Designing a minibinder against an archaeal Lrp/AsnC family regulator

The target was an archaeal transcriptional regulator of the Lrp/AsnC family: MSADSSPAGRSYVLVEVEPGKEEYVIPQLRKMPNVTMVDFVHGDYDVVCVLEGPVRDVDRTVIEIRRIPYIRRTVTLTAFKARLK

The starting design was this 92-residue minibinder: EEEEEEEDDSDEIKRSLEFVPNPDVRYFLHISKKKITLIIADKGKGAYVVTFSSDDYSEAYEEAKEIAEEVEDPDAEEFVEEIKEIIKELEA

The two are predicted to dock like this:
């Protein structure tokens, strides 16, 4: 299952960014593969992204996100797909 | 006082709820063994992310209600009702 068919998944990646650098980071996040939404955050963290795709591709993108300048920390929360129609 | 460096993040999930009433809006609740994370996003208005310790269900619920009132989205009330149901199930 996981080896030869990566199930499609959805993950929320929460990003802490150096103060004032969100305007640089957000366009970089939007260029990343499998990223379907990027927005500013009020509250805990600074930016949120939604990643969709096979788990391997999402994992690879998370690693690439961490390499973007001015990112201090990321947390990945996987959405469980309770139902597929 | 424990050593938890190799704990698997997926191993901690207890429940998640995702409500996407349209492409611009995300309501997401993630409950793990350690944390409750609430995400409410509306494109162009920003996102709210608030975290709670895993046993603060009533506080997470009240925060979701407050945020739903601020975003003035009727779908937010439905999301909050689903959170209430999930909390009832987890506390049963």
């Amino acid at each position: 299952m996981s080896a030869d068919s990566s199930p499609a998944g959805r993950s929320y990646v929460l990003v802490e960014v150096e103060p004032g650098k969100e305007e640089y980071v957000i366009p970089q996040l939007r260029k990343m593969p499998n990223v379907t939404m990027v927005d500013f955050v009020h509250g805990d963290y600074d930016v949120v992204c939604v990643l969709e795709g096979p788990v391997r591709d999402v994992d690879r993108t998370v690693i690439e996100i961490r390499r973007i300048p001015y990112i201090r920390r990321t947390v990945t929360l996987t959405a469980f797909k309770a139902r597929l129609k | 006082e424990e050593e938890e460096e190799e704990e698997d993040d997926s191993d901690e999930i207890k429940r998640s709820l995702e409500f996407v009433p349209n492409p611009d809006v995300r309501y997401f609740l993630h409950i793990s063994k350690k944390k409750i994370t609430l995400i409410i996003a509306d494109k162009g208005k920003g996102a709210y992310v608030v975290t709670f310790s895993s046993d603060d269900y009533s506080e997470a619920y009240e925060e979701a209600k407050e945020i739903a009132e601020e975003v003035e989205d009727p779908d937010a009330e439905e999301f909050v009702e689903e959170i209430k149901e999930i909390i009832k199930e987890l506390e049963a």

The site lay mainly on the target's strands, where Y12, L14, M37, V41, L77 and A79 offered nonpolar surface near the charged R10. Binder strands 1 to 3 rested against this face, while strand 4 made backbone hydrogen bonds along the target's F40 to D44 stretch. All structures and binding outcomes here were computed, and none came from experiment. Every edit below names a binder residue.

Design 1. With E1N+E3N in place, the binder was predicted to bind better than the starting design. Neither position, in the loop that begins the chain, held a steady target contact before or after. Elsewhere, binder R26 gained a salt bridge to target E52. The edits removed negative charge from a very acidic tail, but their own contacts did not explain the gain. This became the current lead.

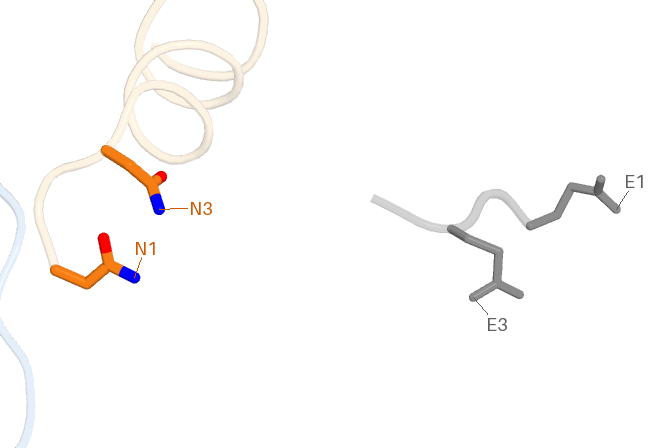
E1N+E3N, with the old binder laid onto the new pose and no target residue near enough to draw; in the close-ups, old side chains are gray, new ones orange and target residues blue. The close-ups each come from a single predicted structure, whose polar contacts are dashed; only those that persist from model to model count as bonds in the text.

Design 2. Predicted binding under S16E+F28A was severely impaired. On strand 1, S16 had only grazed the target, whereas glutamate lay against target F80 and hydrogen-bonded to the backbone of K81. On strand 2, F28 had covered target Y12, L77 and A79, while alanine touched Y12 and F80. Losing the large ring was a likely cost, though the glutamate may have contributed.

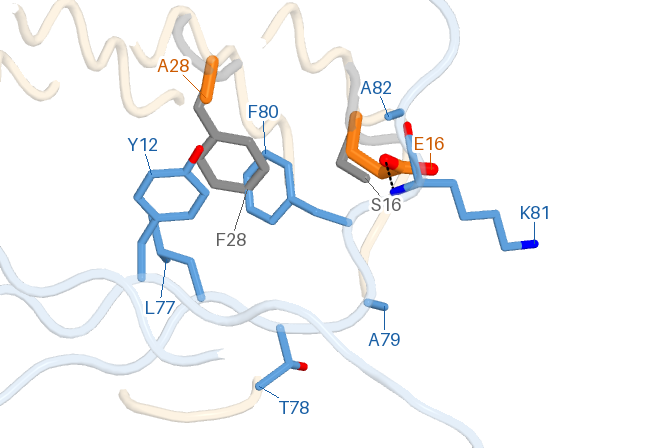
S16E+F28A beside target Y12, L77, A79, F80 and K81.

Design 3. With F28L+A47T, the binder's modelled hold loosened sharply. Leucine kept target Y12 and L77 but missed A79. On strand 4, threonine added a hydrogen bond to target D39 and kept the backbone bond to H42, but lost the one to F40. Reduced nonpolar coverage, disturbed strand pairing or both could have been responsible.

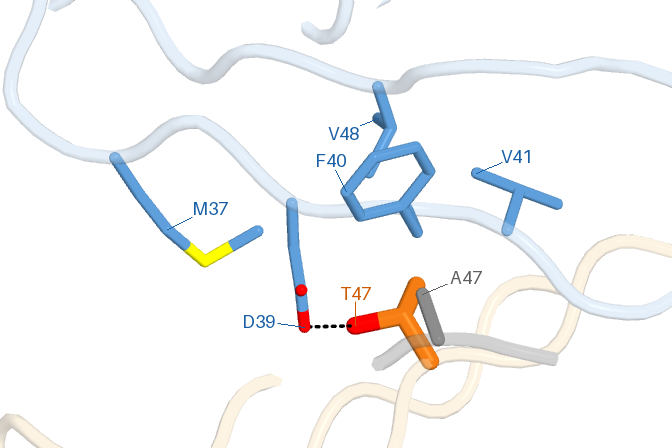
A47T beside target M37, D39, F40, V41 and V48.

Design 4. The pair S16V+A41I outperformed the current lead in predicted binding. Valine settled against target A79, where serine had made only glancing contact. On strand 3, A41 had scarcely reached target M37, but isoleucine nestled against Y12, M37 and V48. Both edits plausibly filled space over nonpolar surface, although the pose also shifted and neither was tested alone. Both were carried forward.

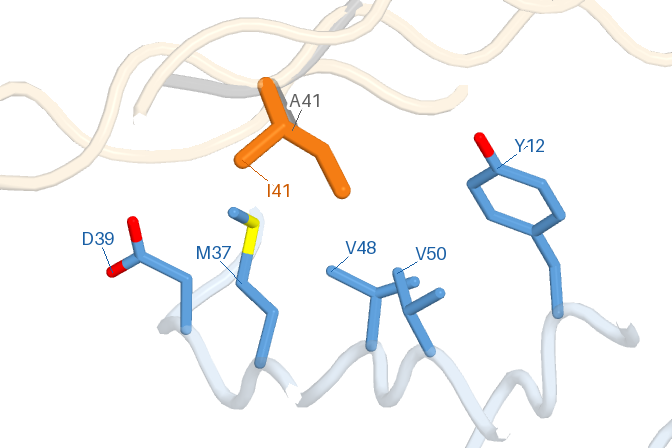
A41I among target Y12, M37, D39, V48 and V50.

Design 5. Carrying E4D+E5I, the binder was expected to bind about as well as the current lead. The tail glutamates had rested against target R73 and R66, respectively, and neither replacement found a steady partner. Binder R26 picked up a hydrogen bond to target Y12. Those tail contacts seemed dispensable, and the lead stayed as it was.

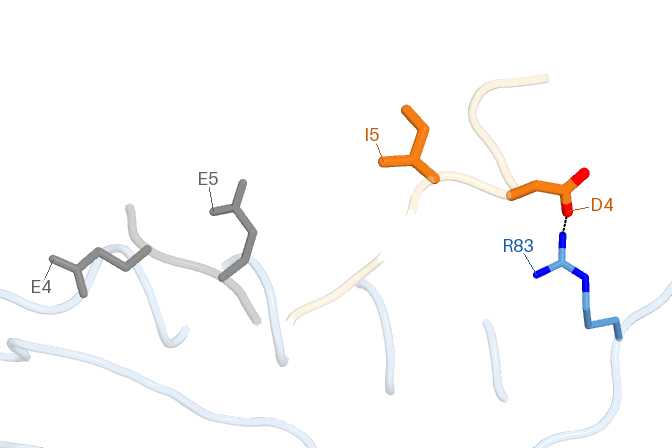
E4D+E5I with target R83, the old binder laid onto the new pose.

Design 6. Computed binding was essentially preserved under E4M+E18Q. Methionine extended the contact at position 4 from target R73 to R66, I71 and R72, and neighboring tail residues added hydrogen bonds to the target's backbone. On strand 1, glutamine kept E18's packing and its hydrogen bond to target Y12 but, being neutral, gave up the salt bridge to R10. Gains and losses may have cancelled, or neither mattered much. The edits were not kept.

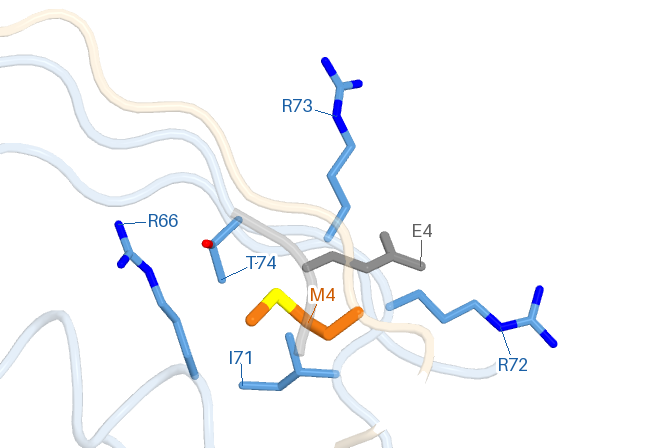
E4M beside target R66, I71, R72, R73 and T74.

Design 7. With E18D+R26K, the predicted hold on the target tightened. The shorter aspartate retained the salt bridge to target R10 and the hydrogen bond to Y12, and now touched A79. On strand 2, R26 had placed its positive charge near target R10. Lysine lost the salt bridge to E52, but lay against R10, Y12, M37 and V50 without that close approach of charges. Binder V20 also reached R10. A better fit around this arginine was a reasonable explanation, and the design became the current lead.

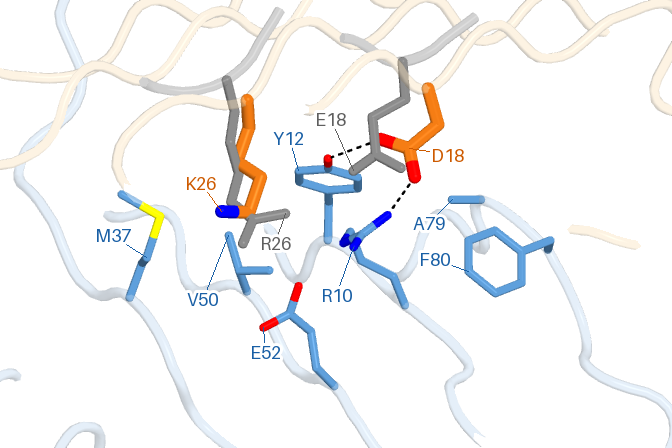
E18D+R26K with target R10, Y12, M37, V50, E52 and A79.

Design 8. F28D+A47W fell far short of the current lead in predicted binding. No reliable pose emerged, so the new contacts could not be read. Aspartate put a charge where phenylalanine had covered target Y12, L77 and A79. Tryptophan put great bulk where alanine had paired with the backbone of target F40 and H42. Either could have upset the interface.

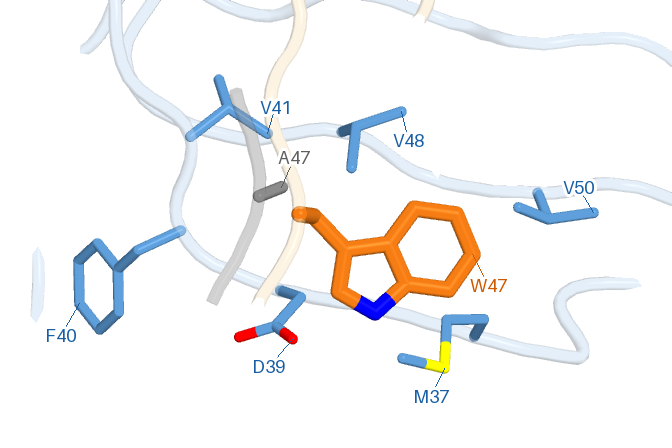
A47W with target M37, D39, F40, V41, V48 and V50.

Design 9. With V16E+K45R in place, the binder was predicted to bind much worse, and its placement became uncertain. V16 had rested on target A79, while K45, on strand 4, had only brushed D39 and H42. Since lysine to arginine conserved the charge, suspicion fell more on the glutamate beside a nonpolar patch. That agreed with design 2, though neither design isolated it.

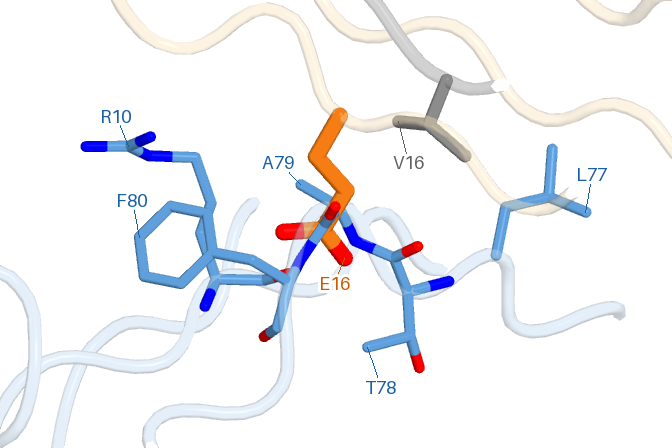
V16E near target R10, L77, A79 and F80, the variant laid onto the earlier design's pose.

Design 10. Under E7M+A47Y, modelled binding was badly impaired, and no dependable pose was found. E7, in the tail, had made only slight contact with target V75 and T76, whereas A47 had paired with the backbone of F40 and H42. The likelier cause was a large ring crowding the place where the two strands met.

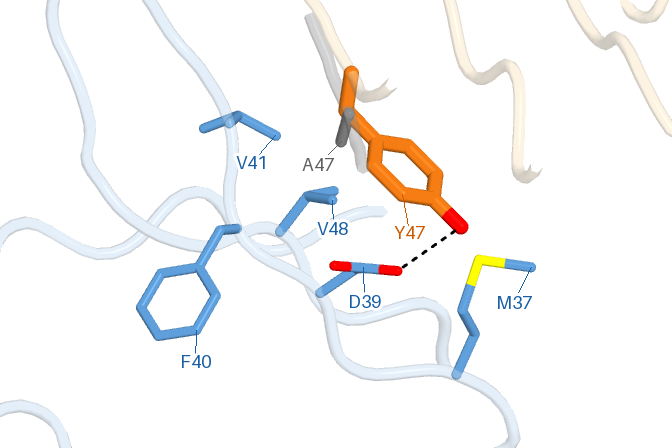
A47Y with target M37, D39, F40, V41 and V48.

Design 11. With I39Q+A47V, the computed hold weakened greatly, leaving no trustworthy pose. On strand 3, I39 had lain against target Y12 and L14, a nonpolar setting poorly suited to glutamine's amide. Valine usually suits a strand, but its branching may have crowded the backbone pairing at position 47, as threonine's may have done. The two effects could not be separated.

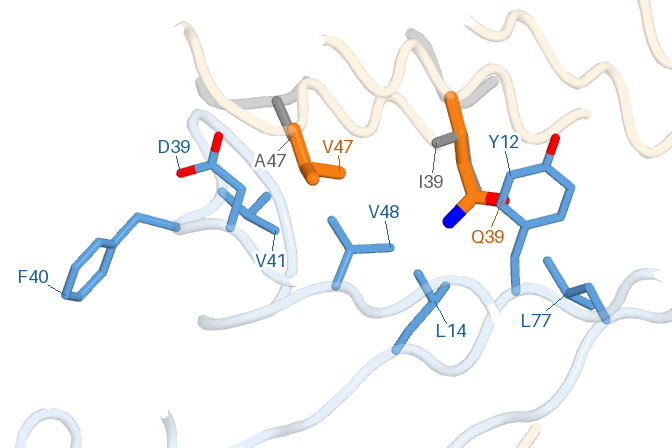
I39Q+A47V near target Y12, L14, F40, V41 and L77, the variant laid onto the earlier design's pose.

Design 12. K43R+V49F ranked far below the current lead in predicted binding, and the binder could not be placed with confidence. K43, in a loop, had leaned on target M37. V49, on strand 4, had fitted against target L14, V41 and Y45 while its backbone bonded to H42 and D44. Phenylalanine was perhaps too large for that niche, although the arginine could not be cleared of blame.

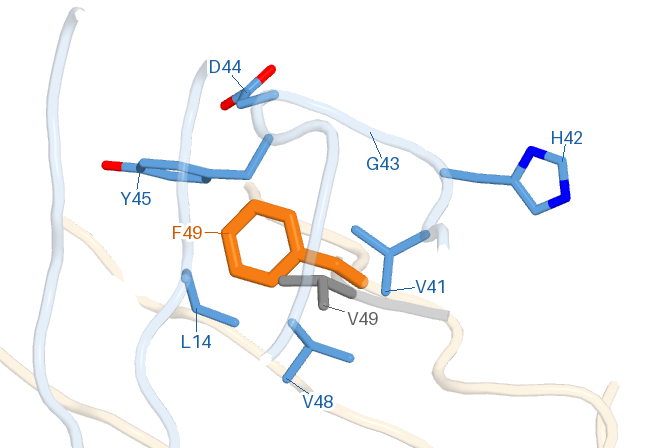
V49F among target L14, V41, H42, D44, Y45 and V48.

Design 13. Given E4L+K45H, the binder was expected to bind much as before. Leucine lay against target R66, I71 and R73, where E4 had only skimmed R72 and R73, and binder residues 5 and 7 made backbone bonds to target R72 and T74. Histidine, like lysine, hardly engaged the target, and binder I39 lost touch with target L14. A more attached tail brought no net benefit, so the lead stood.

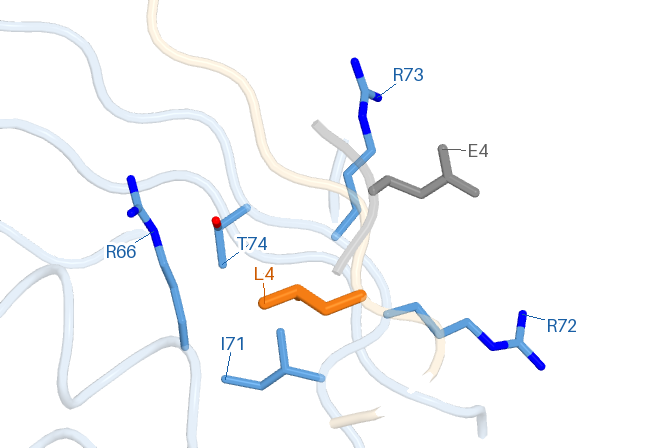
E4L beside target R66, I71, R72 and R73, the old binder laid onto the new pose.

Design 14. Predicted binding was maintained under E7A+D18E. Alanine gave up E7's faint contacts, while other tail residues bonded to the backbone of target T74. The restored glutamate kept the salt bridge to target R10 and the hydrogen bond to Y12. Binder V20 lost R10, however, and K26's charge moved close to it. Either acid thus seemed workable at position 18, and relief of repulsion looked an incomplete explanation for design 7. The lead kept D18.

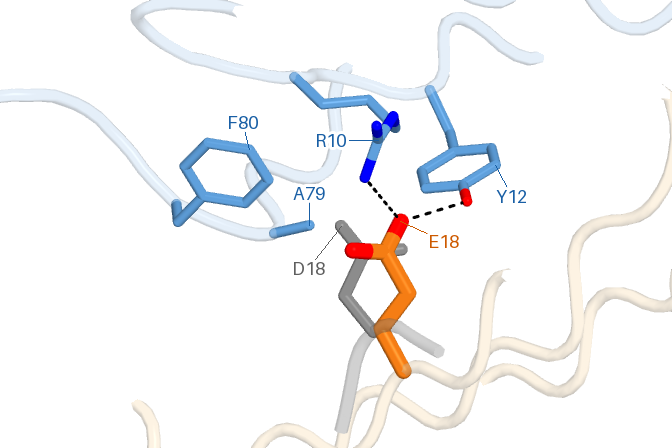
D18E with target R10, Y12, A79 and F80.

Design 15. With N1S+E6Y, the modelled hold was about the same. Serine lost N1's light touch on target I71. Tyrosine lay against target R66, replacing E6's glancing contacts with V62 and T74 to T76. Aromatic rings often sit well against arginine, but this contact earned no clear gain, and the edits were dropped.

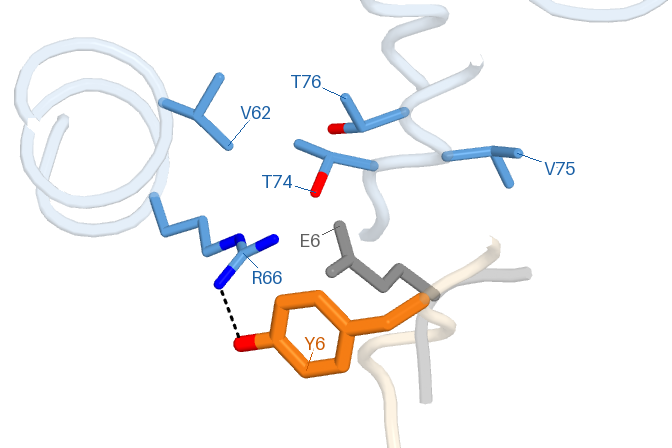
E6Y near target V62, R66, T74, V75 and T76.

Design 16. E4N+E7D matched the current lead in predicted binding without replacing it. Asparagine went beyond E4's slight contacts, hydrogen-bonding to the backbone of target R66 and I71. Aspartate only grazed V75, and binder D18 lost its packing against target Y12. Polar contacts from position 4 appeared no more useful than nonpolar ones.

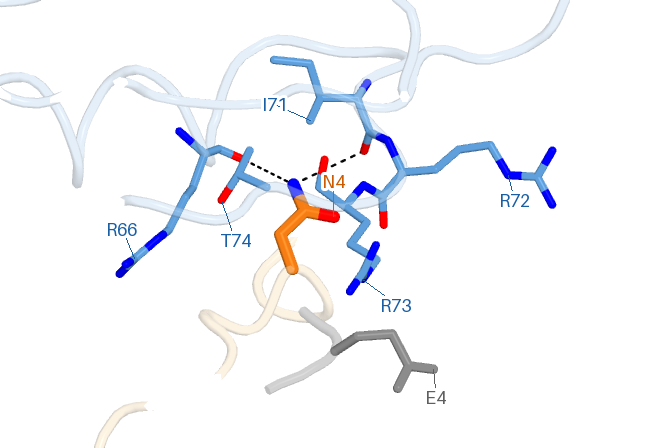
E4N beside target R66, I71, R72, R73 and T74.

Design 17. With E4V+E7Q in place, the binder was predicted to bind comparably, and the lead was retained. Valine rested on target R66 in place of E4's brush with R72 and R73. Glutamine stayed as peripheral as glutamate, just reaching T74 and T76. Removing these negative charges did not repeat the gain of design 1, which argued against a simple charge rule for the tail.

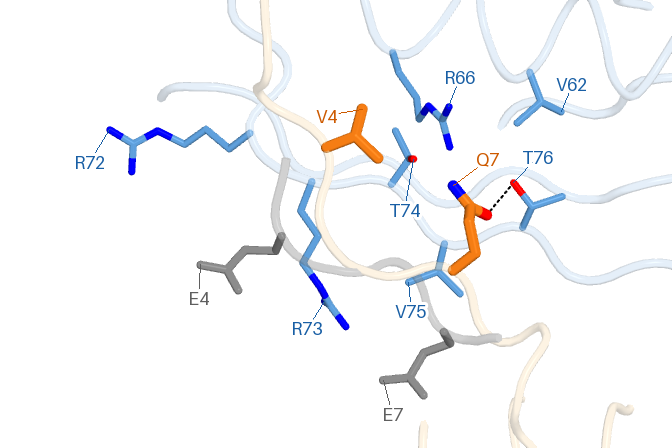
E4V+E7Q near target V62, R66, R73, T74 and T76.

Design 18. Computed binding under E6V+E7Y was largely unchanged. Valine turned a glancing contact with target V75 into proper packing, tyrosine found no lasting partner, and binder D18 no longer lay against target Y12. Neither edit was kept. The tolerance of position 7 made A47Y the more probable cause of the loss in design 10.

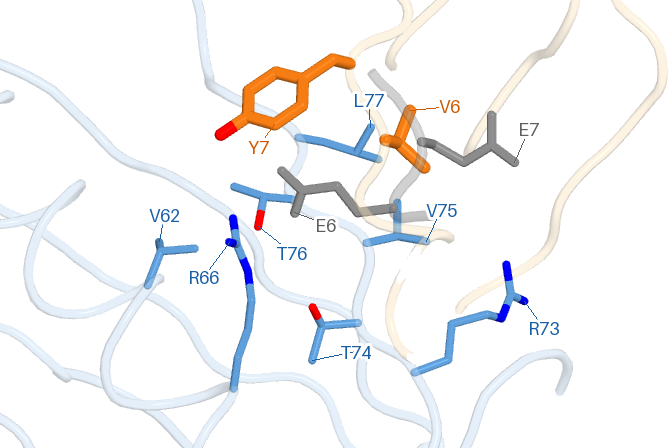
E6V+E7Y near target V62, R66, V75, T76 and L77.

Design 19. With V49L+T51Y, the predicted hold loosened markedly. Leucine retained the packing against target L14, V41 and Y45 and the backbone bond to H42, but lost that to D44. Further along strand 4, T51 had hydrogen-bonded to target D44 through both backbone and side chain, whereas tyrosine scarcely reached it. Binder K26 also lost contact with target R10. Losing the anchorage at D44 probably mattered, whichever edit caused it.

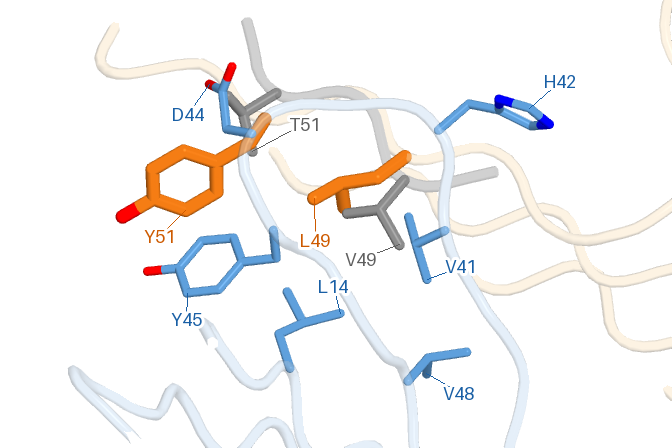
V49L+T51Y with target L14, V41, H42, D44, Y45 and V48.

The best overall was design 7, which carried E1N+E3N+S16V+E18D+R26K+A41I. It had a confidently modelled interface and was predicted to bind far better than the start.

Its sequence was: NENEEEEDDSDEIKRVLDFVPNPDVKYFLHISKKKITLIIIDKGKGAYVVTFSSDDYSEAYEEAKEIAEEVEDPDAEEFVEEIKEIIKELEA

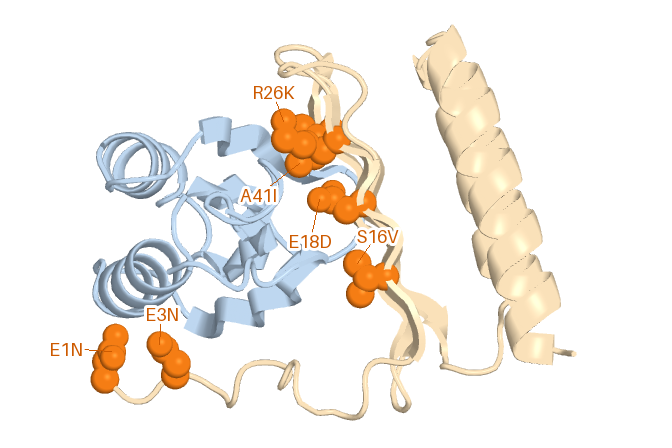
The final complex, with the target pale blue, the binder pale orange and the side chains that differ from the start as orange spheres.

So what did this target want? Because the edits came in pairs, preferences at single positions remained inferences. First, the predictions favored close strand pairing along target F40 to D44, with a small alanine at binder position 47, a compact valine at 49 and a hydrogen-bonding threonine at 51. Every design that enlarged these residues fared much worse.

Second, they favored nonpolar coverage of the face around target Y12, L14, M37, L77 and A79. That meant the aromatic F28, isoleucines at 39 and 41, and valine at 16, with binder H30 and T37 resting on target L77. The changes to avoid were shrinking F28 and putting charged or polar groups at 16, 28 or 39.

Third, around target R10 and Y12, they favored lysine at binder position 26 together with an acid at 18, although glutamine there was tolerated in one pairing. Apart from the unexplained gain with N1 and N3, the tail accepted varied side chains and new contacts with little effect. Predicted binding depended chiefly on keeping the strands paired and the nonpolar face well covered.